# Designing a minibinder against an archaeal glycosyl transferase

The target, an archaeal glycosyl transferase or possibly one domain of it: MKTLIIIPAYNEELTIGSVVALAKKYGDVLVVDDGSKDRTSEIAQKAGAIVIRHEVNKGKGAALKTGFGYALANGYDVIVTIDADGQHNPDEIPLLLKPILEGEADLVIGSRYLNIPLIIAEGA

The starting 63-residue binder: QLLRQYPKVVYADDLPSIDERIILRILRERETPDGVIVLRARDRDGRRYVVEIDFNTGTLTIR

Backbone model:
């Protein structure tokens, strides 16, 4: 299965490099840089991410929509979204992927806060 | 775009622990004109959910 890890980012130069480096172990990494004014895009790219930049800040929702469009256009089977701020442990990604890879789920929501963006997609 | 075919999604956000996972199968999806995707889903026990993903705010709600 082809996995894309989408990281929406806005002014996260201090954390984005380590988040990308850890996440790359588990799939291709796309950073959607939502109009950052710092070195977010440069650092993400040097850490090995694919980077798409918005010209201005449009919000996390717009950044996620951009990342989802990329996943569909490039034939990814699985999307994982994580934030750029270093609050998530990317090494937990395999545990979240397991129900998807075993055919038990189409969506895994991994938060106690139900207002975060979670999207389930099933590839044909 | 989403109405045709989409990859499976795993989201890892704000987890205090992995034990708080909600594991769902999608039954139906619909995109509203307002940029909200509405999913009807069920868990392993057959409990049904409505999941709304709002691309304007970057939030997901489940009920």
């Amino acid at each position: 299965m082809k996995t894309l890890i989408i990281i929406p980012a806005y002014n996260e130069e201090l954390t984005i490099g380590s988040v990308v480096a850890l996440a790359k172990k588990y799939g291709d990494v796309l950073v959607v840089d939502d109009g950052s004014k710092d070195r977010t895009s440069e650092i993400a790219q040097k850490a090995g991410a694919i980077v798409i930049r918005h010209e201005v800040n449009k919000g996390k929702g717009a950044a996620l929509k951009t990342g989802f469009g990329y996943a569909l256009a490039n034939g990814y089977d699985v999307i994982v979204t994580i934030d750029a701020d270093g609050q998530h442990n990317p090494d937990e990604i395999p545990l979240l992927l397991k129900p998807i890879l075993e055919g038990e789920a189409d969506l895994v929501i991994g938060s106690r806060y139900l207002n975060i963006p979670l999207i389930i997609a099933e590839g044909a | 775009q989403l109405l045709r075919q989409y990859p499976k999604v795993v989201y890892a956000d704000d987890l205090p622990s992995i034990d708080e996972r909600i594991i769902l199968r999608i039954l139906r999806e619909r995109e509203t004109p307002d940029g909200v995707i509405v999913l009807r889903a069920r868990d392993r026990d057959g409990r049904r959910y409505v999941v709304e993903i709002d691309f304007n705010t970057g939030t997901l709600t489940i009920r």

The site centres on two target strands, Val78 to Ile82 and Asp106 to Ser111, flanked by helices carrying Phe68 and Leu96. Every structure and binding effect here is computed, not measured.

Each candidate is made from the baseline, the best design so far, and compared with it. Mutated residues belong to the binder, and the partners they touch belong to the target.

## The first strand and its surroundings

The first candidate changes Pro7 to Tyr and Glu20 to Ile. Pro7 rests against Leu72, Val78 and Ile79, while Glu20 only grazes Arg112 and its neighbours. Once both mutations are in, predicted affinity is lower. No reliable pose emerges; tyrosine may be too bulky for the proline's place, though Ile20 could also be responsible.

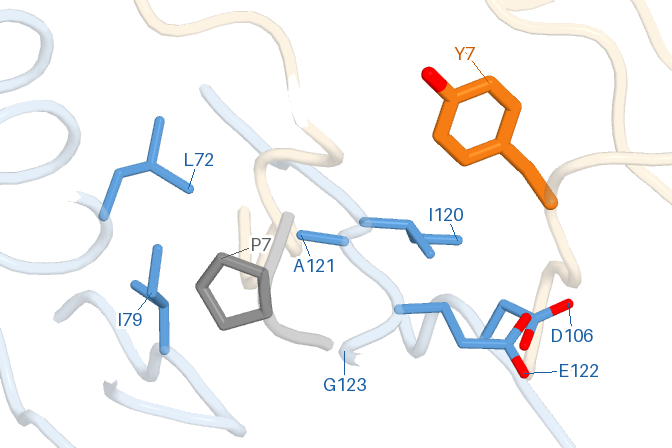
Pro7 to Tyr overlaid on the baseline pose near target Leu72 and Ile79, with the old side chain gray, the new one orange and target residues blue. Dashes in these pictures mark polar contacts in a single prediction; the description keeps to bonds found in a majority of the models.

Pro7 to Tyr next comes with Ala12 to Glu and Phe55 to Tyr. Ala12 pairs its backbone with Thr81, and Phe55 lies against Leu64 and Lys65. This variant is predicted to bind less tightly than the baseline. Its placement is again uncertain, which casts suspicion on the shared Tyr7 without isolating it.

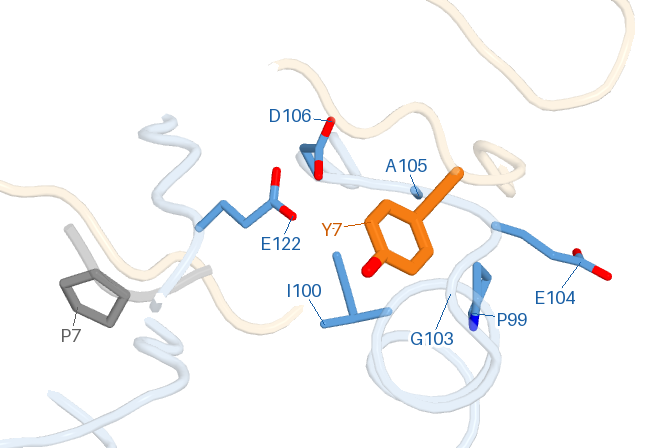
Pro7 to Tyr overlaid on the baseline pose, with target Pro99, Ile100 and Asp106.

Another candidate combines Gln5 to Tyr, Tyr11 to Gln and Leu24 to Met. Gln5 brushes Leu72, whereas Tyr11 and Leu24 pair with target strands and pack against Thr81 and Leu107, respectively. The prediction is a large regression. The complex cannot be modelled confidently, perhaps because polar glutamine suits the packed position 11 poorly.

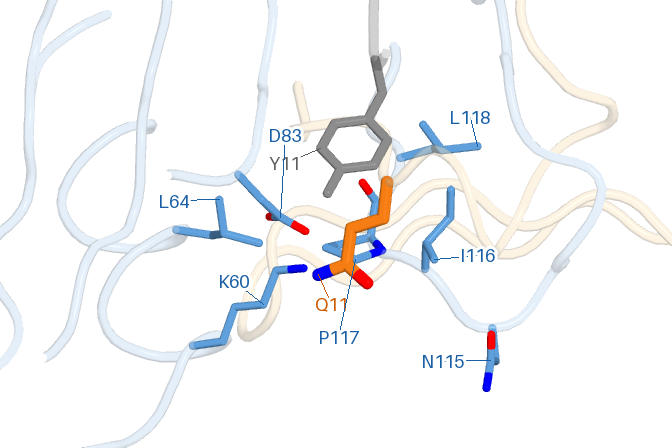
Tyr11 to Gln overlaid on the baseline pose, with target Lys60, Leu64 and Leu118.

## The paired strands

Now Asp13 goes to Gln and Glu20 to Arg. Asp13 forms a salt bridge with Lys60 but also sits near the negative Asp83; Glu20 makes only glancing contact. With these in place, affinity is expected to be higher, and both enter the baseline. Gln13 makes a backbone hydrogen bond to His88, and Arg20 pairs its backbone with Ser111. Relief of charge repulsion may outweigh the lost salt bridge.

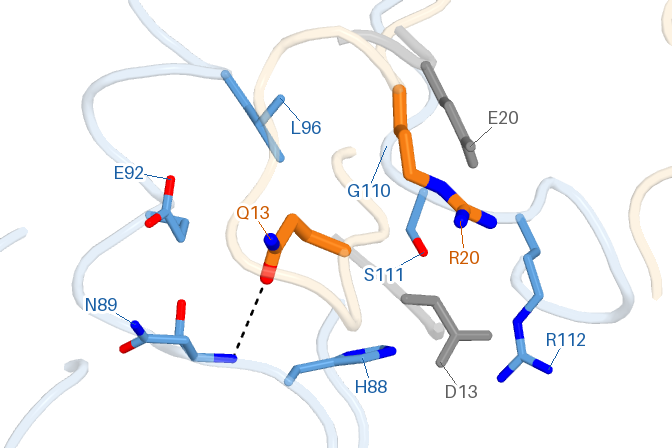
Asp13 to Gln and Glu20 to Arg, with target His88, Ser111 and Arg112.

Val9 to Tyr is paired with Arg44 to Tyr. Val9 lies along Ile120, and Arg44 forms a salt bridge with Glu104. The variant is predicted to bind about as tightly as the baseline, which stays. Tyr9 packs against Phe68 and Ile79 and hydrogen-bonds to Thr81, while Tyr44 has no lasting contact. Gain and loss may cancel.

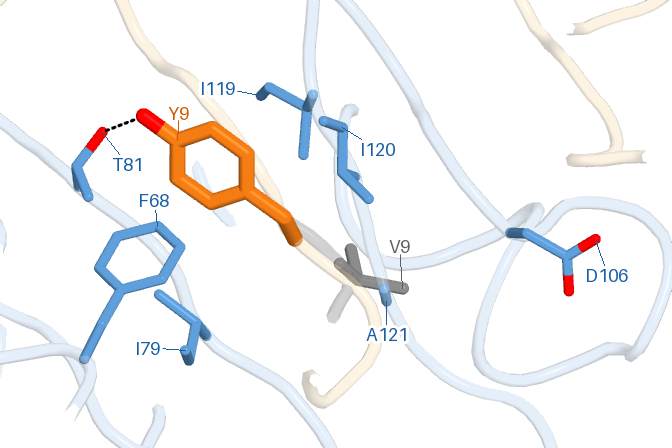
Val9 to Tyr, with target Phe68, Ile79 and Thr81.

The next mutations are Val9 to Ile, beside Ile120, and Ile26 to Phe, against Asp106 and Leu107. The computed result is a large step backward. Ile9 pairs with Asp106 and Val108 and packs against Leu107, and Phe26 keeps the old partners. These contacts do not explain the drop.

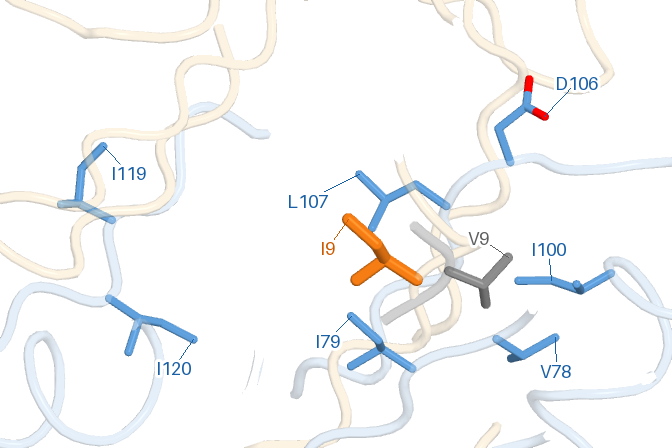
Val9 to Ile, with target Asp106, Leu107 and Ile120.

## The loops and outer strands

Arg44 to Lys accompanies Phe55 to Tyr. Arg44 bridges to Glu104, and Phe55 nestles against Leu64, Lys65 and Phe68. Once these are introduced, predicted affinity falls. The binder shifts, Lys44 loses the salt bridge, and Tyr55 meets Phe68 and Leu72. Since the bridge was lost earlier at no net cost, the added hydroxyl is a plausible culprit.

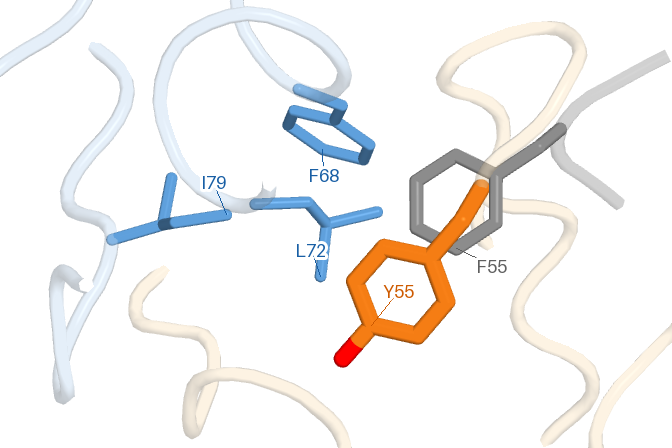
Phe55 to Tyr, with the old binder overlaid on the new pose near target Phe68 and Leu72.

Here Arg4 becomes Asn, Phe55 becomes Thr and Leu60 becomes Tyr. Arg4 skims Glu122, Phe55 covers the Phe68 helix, and Leu60 contacts Ile109, Pro117 and Leu118. This candidate is expected to bind far less tightly. It finds no dependable pose; shrinking one hydrophobic side chain while enlarging another could spoil the fit.

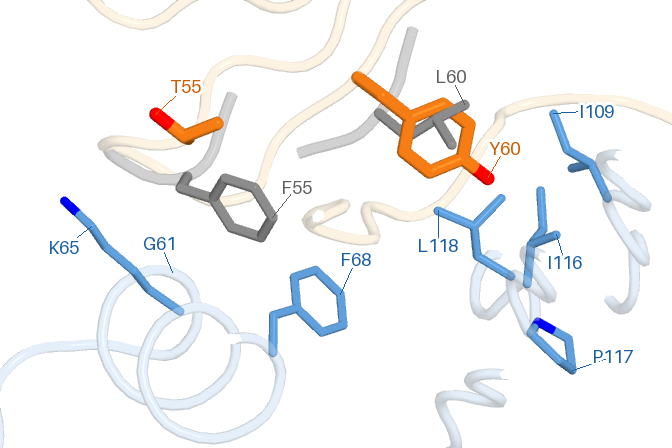
Leu60 to Tyr and Phe55 to Thr, with target Phe68, Ile109 and Leu118.

Lys8 to Phe, Arg25 to Leu and Leu60 to Val come together. Lys8 touches Ala121, Leu60 touches Ile109, and Arg25 bonds to Asp106 and the backbone of Gly103 and Glu104. The modelled outcome is a severe regression. No pose is trustworthy, possibly because leucine cannot replace the arginine's bonds to this acidic patch.

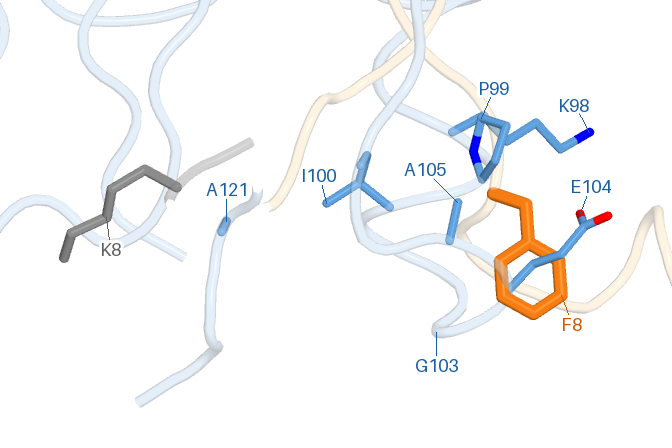
Lys8 to Phe overlaid on the baseline pose, with target Ile100, Glu104 and Ala121.

## The second strand

Ile22 to Leu is combined with Ile37 to Leu. Ile22 pairs with Ile109 and packs against Tyr113; Ile37 has no regular partner. With both present, predicted affinity rises, and they are carried forward. Leu22 now also packs against Ile109, Leu37 brushes Phe68, and binder Arg4 gains a salt bridge with Asp106. Different side-chain branching may seat the strands more snugly.

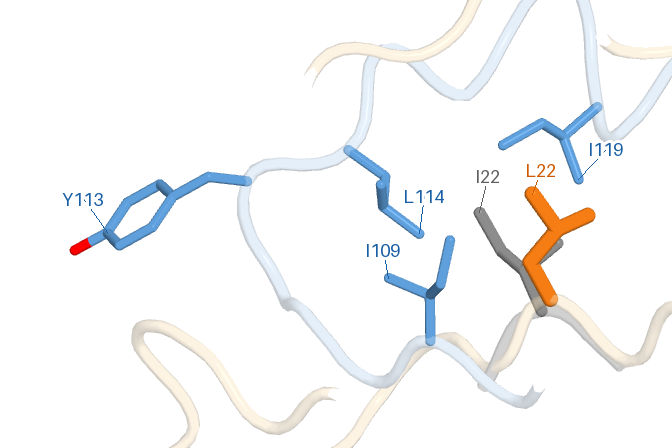
Ile22 to Leu, with target Ile109 and Tyr113.

Arg4 to Asn then joins Ile23 to Phe. Arg4 holds Asp106, and Ile23 sits on Pro99, Glu104 and Val108. The variant is expected to bind much less tightly. Asn4 makes no stable contact, and Phe23 keeps only Pro99 and Val108. Losing a positive charge beside the acidic patch probably contributes.

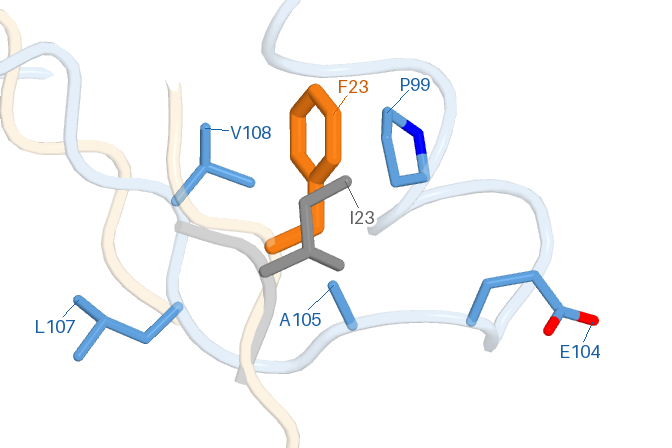
Ile23 to Phe, with target Pro99, Glu104 and Val108.

## The first strand and its adjoining loops

Val10 changes to Lys and Asp14 to Asn. Val10 pairs with Ile79 and Thr81 and packs among Val80, Leu96 and Leu97; Asp14 touches Tyr113. The prediction is a regression. The pose moves, Lys10 ends up against Leu118 without its strand pairing, and Asn14 loses contact. The hydrophobic pocket likely cannot accommodate a charge.

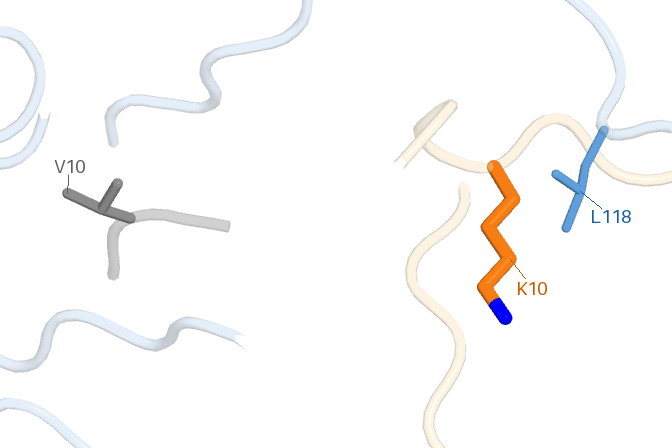
Val10 to Lys, with the old binder overlaid on the new pose near target Leu118.

Tyr11 to Leu arrives with Leu15 to Pro. Tyr11 packs against Thr81 and pairs with Val108 and Gly110, while Leu15 touches His88, Leu96 and Gly110. Once both are made, computed affinity is higher, and the baseline takes them up. Leu11 keeps those partners and adds Ile109, Pro15 meets Arg112, and binder Ile53 reaches Phe68. Leucine may fit better between the strands, and proline may stiffen the loop.

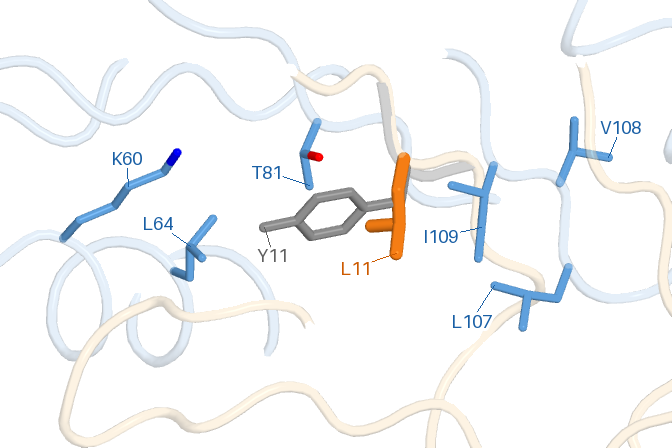
Tyr11 to Leu, with target Thr81, Val108 and Ile109.

Next are Tyr6 to Glu and Ile18 to Leu. Tyr6 hydrogen-bonds to Lys65 and packs against Phe68, and Ile18 rests on Leu96. This variant is predicted to bind far more weakly. Glu6 has no steady partner, Leu18 moves to Leu95, and binder Pro7 and Ile53 lose packing. The aromatic ring probably helps anchor this side of the interface.

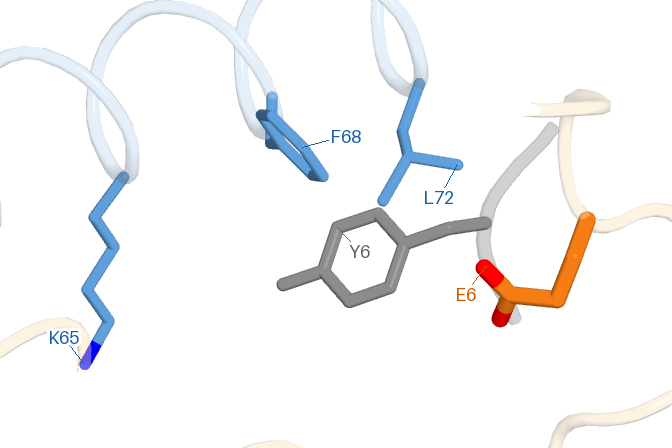
Tyr6 to Glu, with target Lys65, Phe68 and Leu72.

Ala12 to Asp is tried with Asn56 to Gln. Ala12 pairs with Thr81 and packs against Ile82 and His88; Asn56 just reaches Gly61. The modelled result is a step down. Asp12 loses the pairing and only grazes Leu96, Ser111 and Arg112, while Gln56 holds no contact. A carboxylate seems ill suited to this largely nonpolar spot.

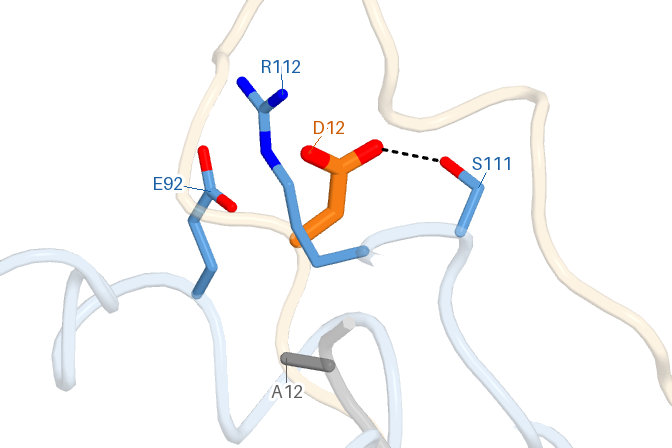
Ala12 to Asp, with the old binder overlaid on the new pose near target Glu92, Ser111 and Arg112.

A further candidate carries Val9 to Ile, Ala12 to Phe and Arg47 to Leu. Val9 touches Phe68 and pairs with Asp106 and Val108, Ala12 sits by Thr81, Ile82 and His88, and Arg47 has no consistent partner. With all three, predicted affinity is higher, and they are kept. Ile9 retains its pairing and packs against Leu107, while Leu47 stays free of the target. Phe12 reaches Ile82, His88, Glu92, Ile93 and Leu96, plausibly filling space that alanine leaves empty. Ile9's presence here suggests that its earlier setback reflects Phe26 or the different baseline.

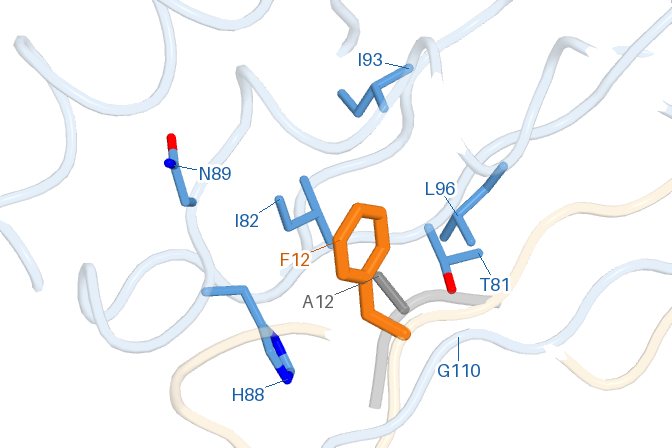
Ala12 to Phe, with target Ile82, His88, Ile93 and Leu96.

## The whole interface

This last candidate is the best overall, predicted with a confident interface to bind far better than the start: QLLRQYPKIVLFQDPPSIDRRLILRILRERETPDGVLVLRARDRDGLRYVVEIDFNTGTLTIR

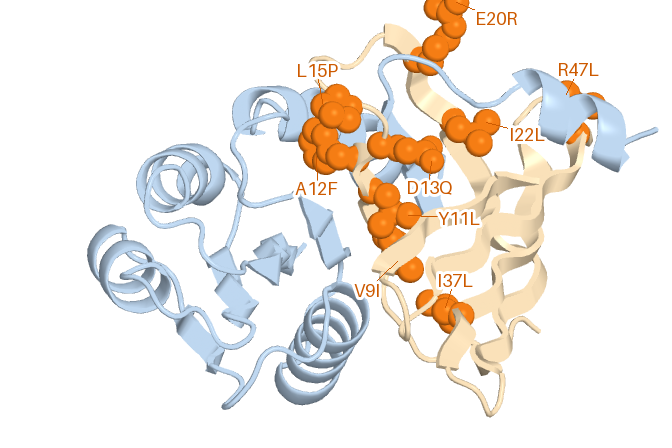
The final complex, with the target pale blue, the binder pale orange and side chains that differ from the start as orange spheres.

Because mutations come in groups, individual preferences are inferences. The predictions favor a binder whose residues 8 to 13 pair with both target strands, and whose residues 19 to 24 pair along target Asp106 to Ser111. These strands call for hydrophobic side chains: binder Val10 against target Val80 and Leu96, Leu11 and Leu22 against target Ile109, and Phe12 beside target Ile82 and Ile93.

At the edges, the predictions favor binder Tyr6 and Phe55 on the target's Phe68 helix, a compact Pro7, neutral Gln13 with Arg20, and Arg4 and Arg25 near target Glu104 and Asp106. They argue against charges at binder positions 10 and 12, a polar side chain at 11, tyrosine at 7, and replacing the rings at 6 and 55.